The nanobody in this story covers a patch of its target built from one strand, the loops beside it, a stretch of helix and the very end of the chain. The target is a DUF2325 domain-containing protein, and the patch is mixed: some of it is greasy, some of it charged. Everything below, structures and outcomes alike, comes from computation; nothing was measured in a laboratory, so whether any of these designs truly binds is unknown.

Target sequence: MSVVIIGGNDRMISEYKQICKEYQCKAKVFTQMPGNLKGQIGNPDLLVLFTSTVSHKMINSALKEASKKNLSIARCHSASSTALKSILSDHFIVS

Starting nanobody sequence: DVQLQASGGGSVQAGGSLRLSCVASQNIDRFRNMGWYRQVPGSQRERVALISPDSYLLAGSVEGRFTISRDNAKNSIYLQMNNLKPEDSAVYYCRARASGSYWGQGTQVTVSS

Backbone model:
């Protein structure tokens, strides 16, 4: 399973990837606007937007690509490890 | 125990709107999240939307058309469904999650072309 994370803290990129690995997910993390978002976003199972840490331009670009690909989108104000774990648990663990 | 009462379903023509409500018998702050799932006969329930105090999720198929919201004072969540399509026809279930899950009885949404 795969996740794309947009936003968050630069210092937490490795921790975000480790948390996703614990949920058996491959992660791509973009804390800043990449030059080729369309090509790099791919077709993940979930798009996570950490809204407190991203520009409106970055959010709008991500939403545009997600809409074209019908991606599920989680929007979260907090960019903490706890917030990411909650999102992954809620999305990938159903019981 | 927790009881969830879902309401607001009905029949509408394509392009129409409906607003679903789910009222919990307890303070909704106790739950990790609440949300809406839908099921067409013969298929698995699919997640439509989730909401917590700090975040929300919308399924790709409803992004831009549906909005989920939360009202703590009324122990309720809502699903505003705009620009409805025949593909949105299903039984919609409210769910609240803590250590396990609590489910409402469901409310039917029927969208005719």

Residues are numbered sequentially along each chain, not by an antibody scheme. In the starting model, the binder's CDR2 runs along the target's strand: Y56 and L58 pair backbone to backbone with R75 and I73, and D54 does the same with H77 in the next loop. L57 rests on A74 and H91. On the helix, D90 meets R32 and N33 of CDR1, L50 of CDR2 and the framework residue R47. CDR3 reaches the target's last residues through R95, R97 and S101. This starting design is the first reference.

What happens if the arginine at position 32, in CDR1, becomes a serine? R32S is predicted to leave the stability of the complex about where it was, so the reference stays. R32 hydrogen-bonds to the target's S89 and forms a salt bridge with D90, while S32 is too short to hold any steady contact. The loss looks costly on paper, and the contacts don't explain why it isn't; perhaps N33 and R47, which also meet D90, are enough.

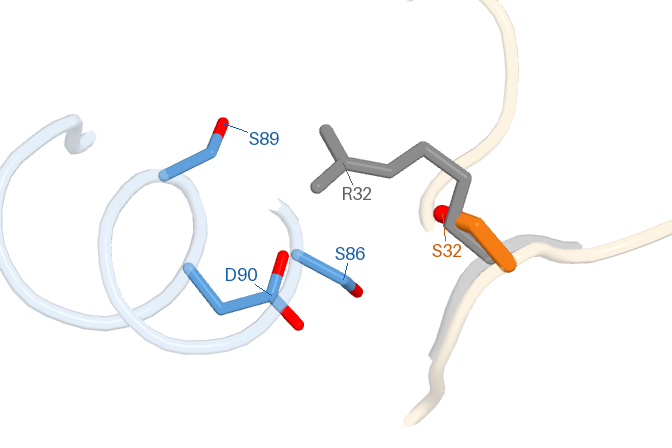
Close-up of R32S, with the old side chain in gray, the new one in orange and target residues S86, S89 and D90 in blue. These views use one predicted model apiece and draw its polar contacts as dashes; some don't hold up in repeat predictions, and the text doesn't count them.

How does CDR2 respond to an acidic residue at position 55, through S55D? This substitution is predicted to destabilize the complex strongly, and it is not carried forward. S55 sits against C76 on the target's strand. With D55 the model no longer settles on a trustworthy arrangement, so there are no new contacts to read. One possible reason is the negative charge, placed beside a neutral cysteine and not far from the target's own acidic D90.

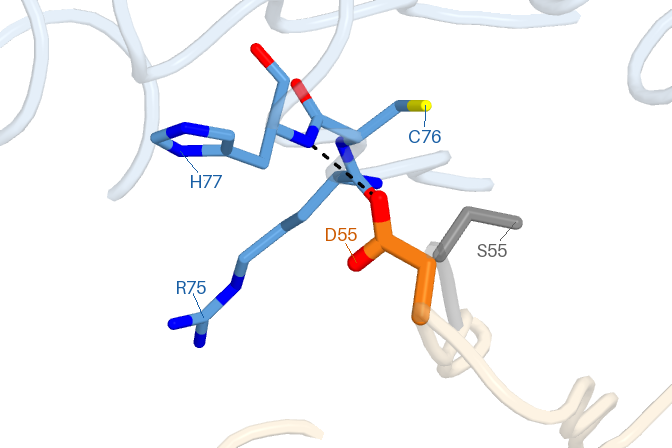
Close-up of S55D, with target residues R75, C76 and H77.

Does the arginine at position 95 in CDR3 matter, if R95G strips away its side chain? The prediction shows no real change in stability, and the reference stands. R95 hydrogen-bonds to the backbone of S95, the target's final residue. Glycine has no side chain to do this and keeps no steady contact. The inference is that this single bond at the chain's end contributes little.

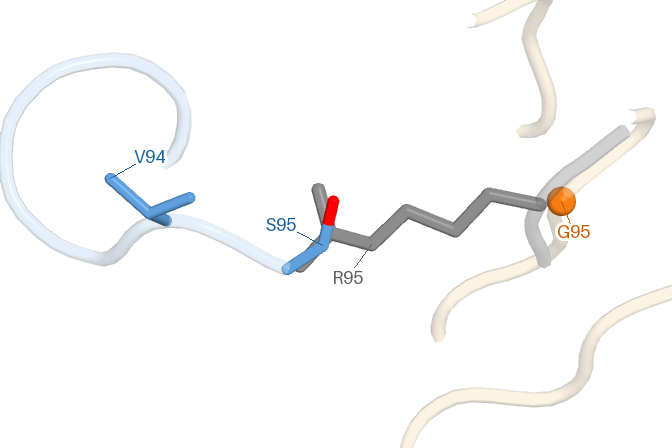
Close-up of R95G, with target residues V94 and S95.

Can a greasy residue stand in for a polar one in CDR1, as in N33I? It is expected to make the complex neither more nor less stable, and the reference is unchanged. N33 hydrogen-bonds to D90; I33 packs against the same residue instead. Swapping a polar contact for a nonpolar one seems to come out even here, perhaps because D90 has other polar partners on the binder.

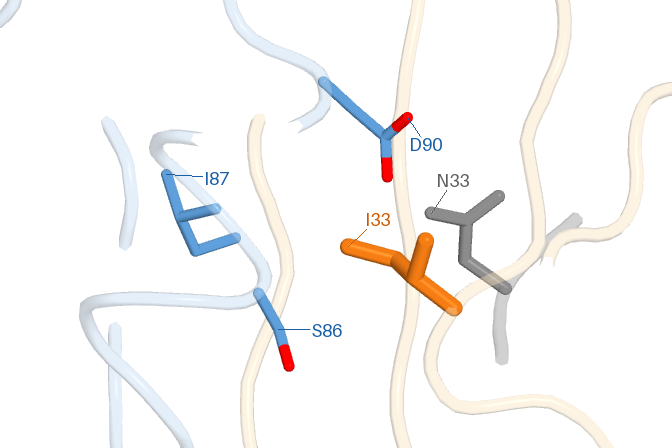
Close-up of N33I, with target residues S86, I87 and D90.

What if the leucine at position 57, in the middle of CDR2, is exchanged for histidine? L57H is predicted to destabilize the complex, so leucine remains. The contact list actually grows: L57 packs on A74 and H91, whereas H57 touches I73 as well and adds a hydrogen bond to H91. More contacts do not mean a better design. A likely reason is that a polar ring is a poor match for the nonpolar I73 and A74.

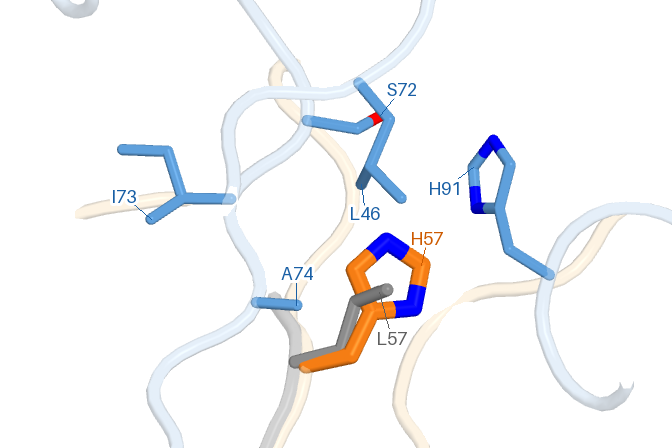
Close-up of L57H, with target residues L46, S72, I73, A74 and H91.

Next door, does position 58 need its leucine, or will the smaller, more polar threonine of L58T serve? Stability is predicted to be much the same, and the reference holds. Both residues keep the backbone-to-backbone hydrogen bond with I73 on the target's strand. That shared bond suggests the backbone matters more here than the side chain.

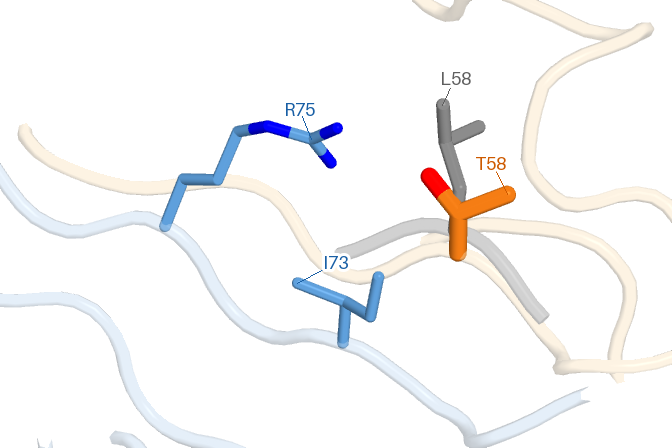
Close-up of L58T, with target residues I73 and R75.

Position 55 again: what does a large aromatic side chain do there, in S55Y? This design is predicted to stabilize the complex, and it becomes the new reference. S55 touches only C76. Y55 keeps that contact, spreads onto I87 and D90 of the helix, and hydrogen-bonds to D90. The gain comes even though D54 loses its backbone pairing with H77. Size and a polar hydroxyl together probably explain it: tyrosine can bridge strand and helix where serine cannot.

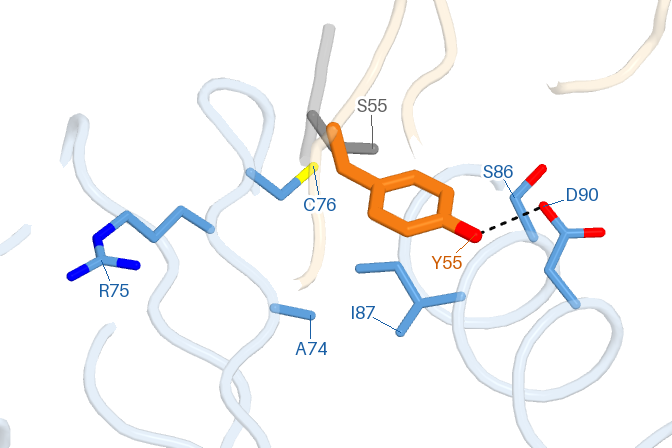
Close-up of S55Y, with target residues A74, R75, C76, S86, I87 and D90.

Beside the new tyrosine sits an older one, Y56. Is its ring needed, or will Y56T do? Computed stability barely moves, and Y56 stays in the reference. Y56 pairs with R75 through its backbone, and its side chain also packs on that arginine and hydrogen-bonds to it. T56 keeps only the backbone pairing. That appears to be enough, as it was at position 58.

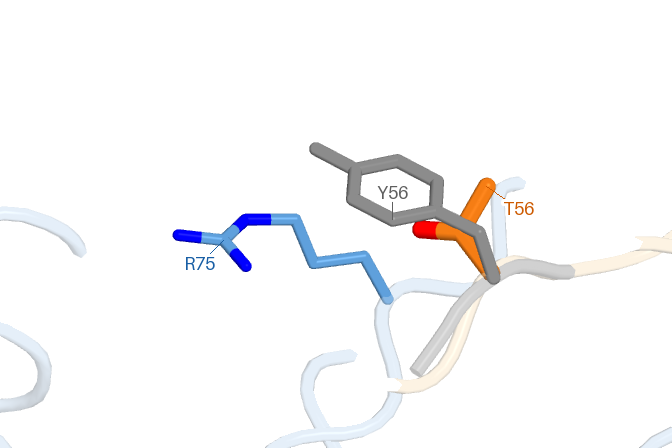
Close-up of Y56T, with target residue R75.

Would a small polar residue help at the far end of CDR2, where A59S adds a hydroxyl? The model predicts no meaningful shift in stability, so the reference is kept. A59 only grazes L71 and S72 in a target loop, and S59 grazes S72 alone. With so little contact before or after, there is little for the substitution to change.

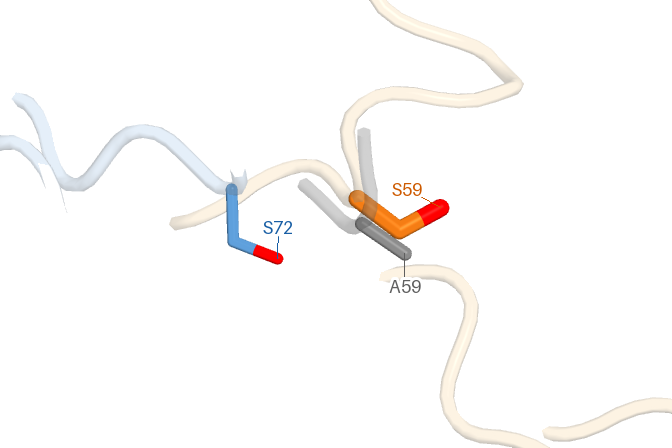
Close-up of A59S, with target residue S72.

Could a compact, rigid residue replace the tyrosine just adopted, through Y55P? This one is predicted to destabilize the complex, and Y55 is retained. P55 still packs on C76 and I87 but loses D90, both the packing and the hydrogen bond. The neighboring D54 picks up contacts with C76 and H77, which evidently do not make up the difference. Proline has neither tyrosine's reach nor its hydroxyl, the likely reason for the loss.

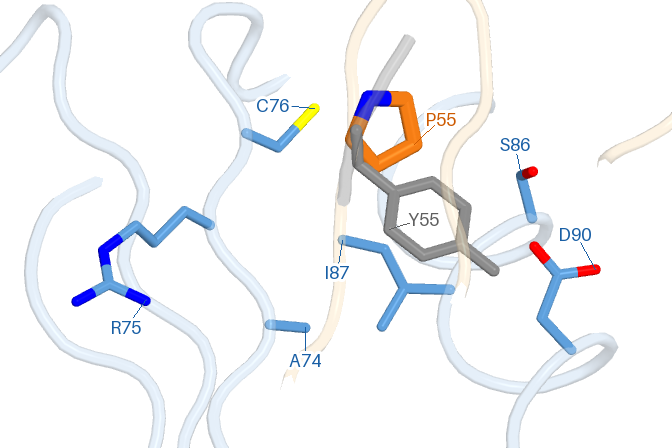
Close-up of Y55P, with target residues A74, R75, C76, S86, I87 and D90.

At position 57, does it matter which greasy residue is used, if L57I changes only the shape? It does: the substitution is predicted to stabilize the complex, and I57 joins Y55 in the reference. The direct contacts don't obviously show why, since I57 keeps A74 but loses H91 in this model. Around it, Y55 gains S86 while giving up its packing on D90, R95 bonds to the backbone of S95, and R97 packs on V94. Perhaps isoleucine's branched shape suits this nonpolar spot better.

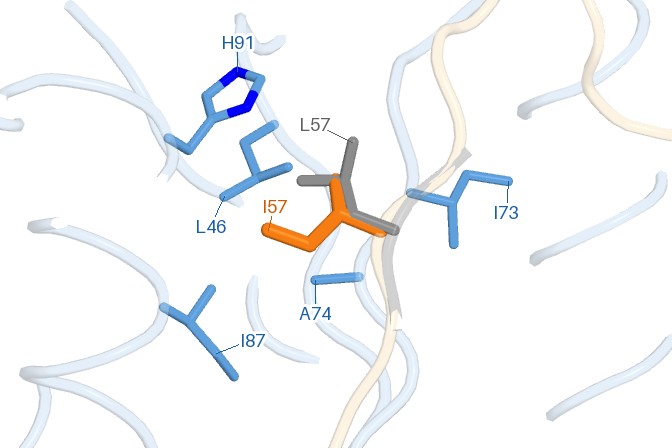
Close-up of L57I, with target residues L46, I73, A74, I87 and H91.

Back in CDR3, what does a nonpolar side chain do at position 95, with R95V? Predicted stability stays about level, and the reference keeps R95. V95 loses the hydrogen bond to the backbone of S95 and makes no steady contact of its own. Meanwhile R47 and R97 form bonds to the backbones of V94 and S95. Those may compensate, though glycine at this position was tolerated too.

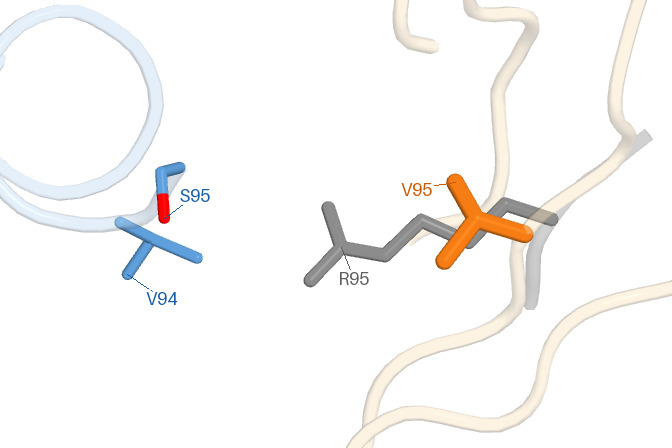
Close-up of R95V, with target residues V94 and S95.

What if the aspartate at position 54, near the start of CDR2, becomes the nonpolar isoleucine of D54I? The complex is predicted to be stabilized, and I54 enters the reference with Y55 and I57. D54 hydrogen-bonds to S78 and pairs with H77 through the backbone. I54 drops both and packs on A83 in the helix. R32 and Y55 also gain packing on D90, and R47 on H91. A plausible reason is that a nonpolar side chain suits nonpolar A83 better than a charged one does.

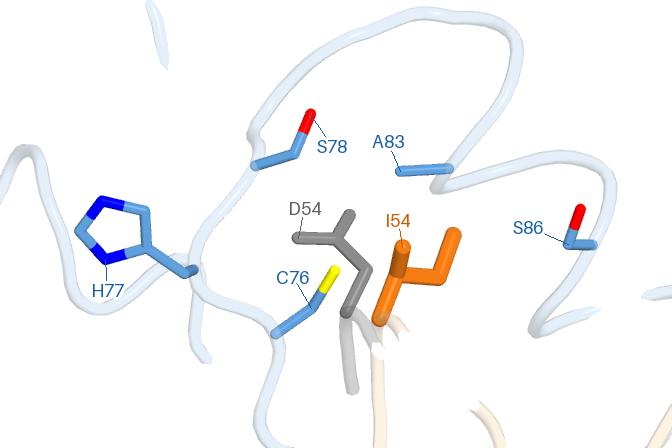
Close-up of D54I, with target residues C76, H77, S78, A83 and S86.

Can position 50, at the edge of CDR2, shrink from leucine to serine, as in L50S? The prediction is roughly unchanged stability, and L50 stays. L50 packs on D90, while S50 hydrogen-bonds to it. Neighbors trade roles: R47 forms a salt bridge with D90 as R32 and N33 lose their bonds to it, and I54 gains C76 and a backbone pairing with H77. The gains and losses seem to balance.

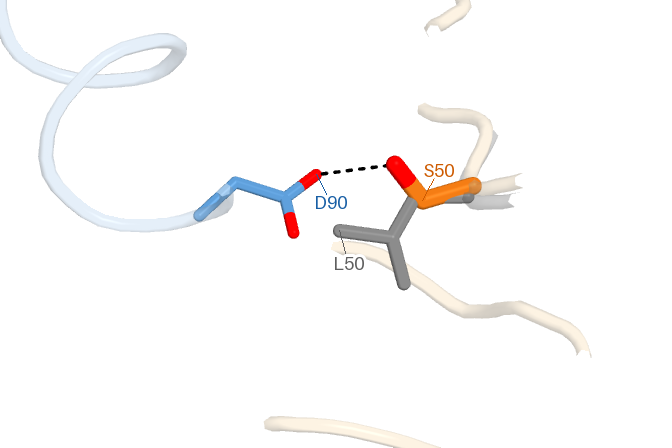
Close-up of L50S, with target residue D90.

In CDR3, how does the loop take a proline in place of arginine at position 97, R97P? Poorly, by the computation: the complex is predicted to be destabilized, and R97 remains. Yet R97 makes only faint contact with D90 and V94 in the reference. P97 touches nothing steadily, and R32 loses its packing on D90. Such thin contacts don't fully explain the result; losing a positive charge near acidic D90 may play a part.

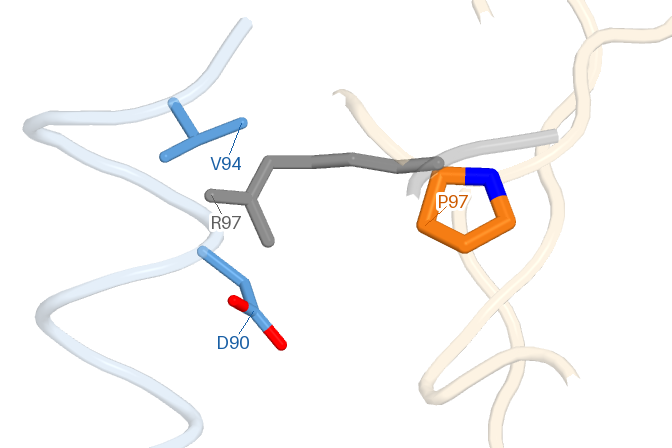
Close-up of R97P, with target residues D90 and V94.

Threonine has been tried at position 58; what about proline, with L58P? This design is predicted to destabilize the complex, so the reference keeps L58. The backbone pairing with I73 disappears, replaced by a backbone bond to S72. I54 and E63 gain contacts, with C76 and H77 and with A66, while Y55 loses S86. Proline's rigid backbone probably disrupts the pairing that both leucine and threonine preserve.

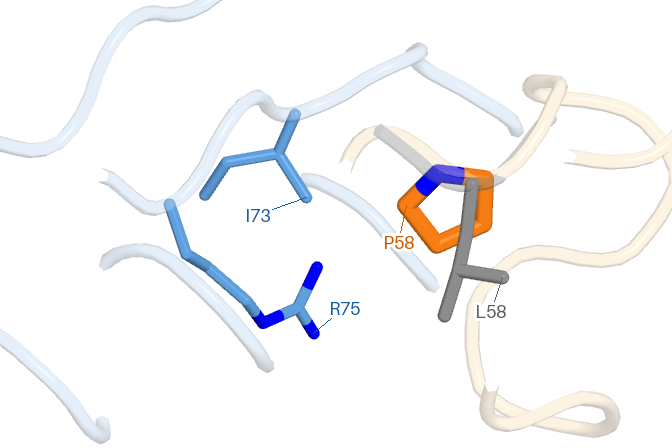
Close-up of L58P, with target residues I73 and R75.

Does position 50 welcome a bulky aromatic ring, as L50F provides? The complex is predicted to be less stable with it, and the reference is unchanged. L50 packs on D90, whereas F50 only brushes against it. Phenylalanine is larger than leucine and just as nonpolar, so it is probably the bulk that fits badly.

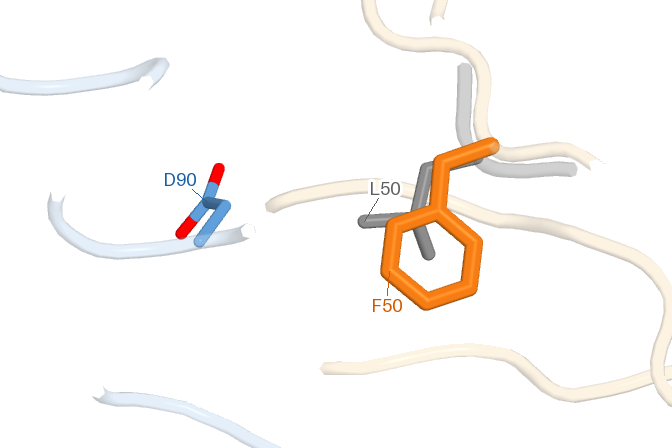
Close-up of L50F, with target residue D90.

And if the ring carries a hydroxyl, as in L50Y? This too is predicted to destabilize the complex, leaving L50 in place. Y50 leaves D90 and instead packs on H91 and hydrogen-bonds to it. In exchange, R32 loses its packing on D90, and R47 loses its bonds to H91 and to the backbone of D90. The large side chain seems to take space that its neighbors were using.

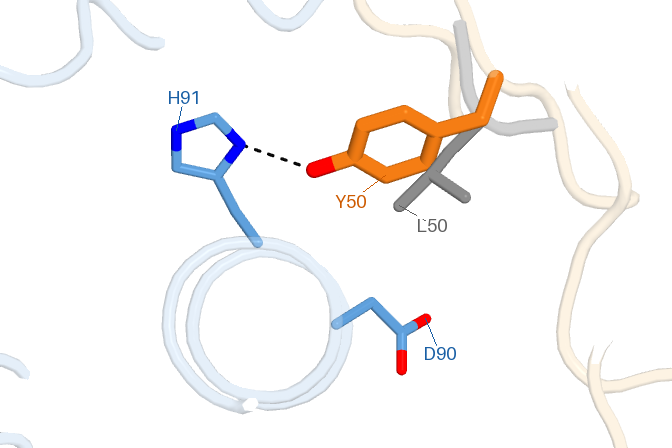
Close-up of L50Y, with target residues D90 and H91.

Might a much larger side chain find something to hold at position 59, through A59H? Stability is predicted to stay about the same, and A59 is kept. H59 skims S72 just as lightly as alanine does. Size and polarity bring no firm contact here, in line with what serine showed.

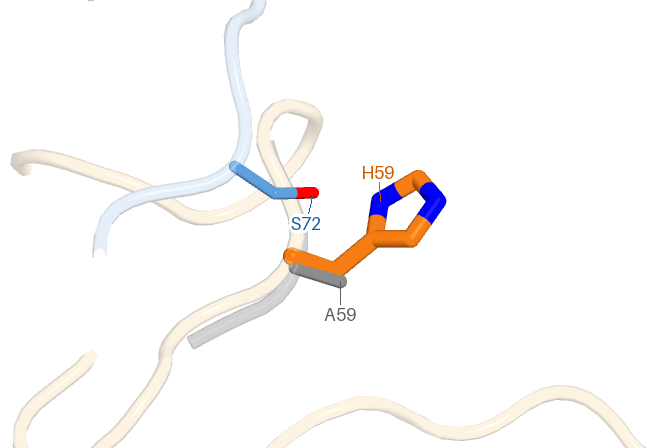
Close-up of A59H, with target residue S72.

The best design overall is therefore the last reference, which carries D54I/S55Y/L57I. It is predicted to be far more stable in complex than the starting nanobody.

Final nanobody sequence: DVQLQASGGGSVQAGGSLRLSCVASQNIDRFRNMGWYRQVPGSQRERVALISPIYYILAGSVEGRFTISRDNAKNSIYLQMNNLKPEDSAVYYCRARASGSYWGQGTQVTVSS

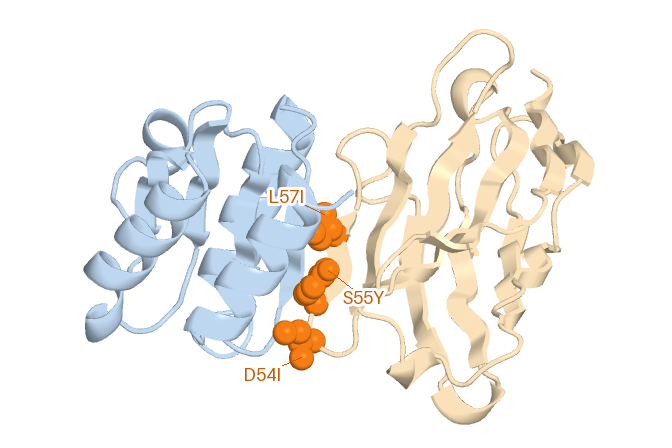
The whole final complex, with the target in pale blue, the binder in pale orange and the side chains that differ from the start as orange spheres.

What does this target want from a binder? The predictions favor a CDR2 that pairs with the strand and fills the groove toward the helix. Position 55 does best with a large aromatic that can also hydrogen-bond: tyrosine reaches C76, S86, I87 and D90, serine and proline do less, and aspartate is the one to avoid most. Position 57 calls for a nonpolar side chain against A74, with isoleucine ahead of leucine and polar histidine behind both. Position 54 favors nonpolar isoleucine, near A83, over aspartate, though no other residue was tried there.

Positions 56 and 58 work mainly through their backbones, which pair with R75 and I73. Threonine is tolerated at either, but proline at 58 is not. Position 50 should stay modest in size: leucine and serine come out level, while phenylalanine and tyrosine do worse. In CDR3, proline at 97 is best avoided, for reasons that remain uncertain.

Elsewhere there is freedom. Single changes at 32, 33, 59 and 95 made little predicted difference, although those at 32 and 33 were tried only in the starting design, and changing several at once might cost more. R47 and E63 make some of the richest contacts, to D90 and H91 and to I73 and R75, but neither was varied, so their importance is a reasonable guess and not a lesson.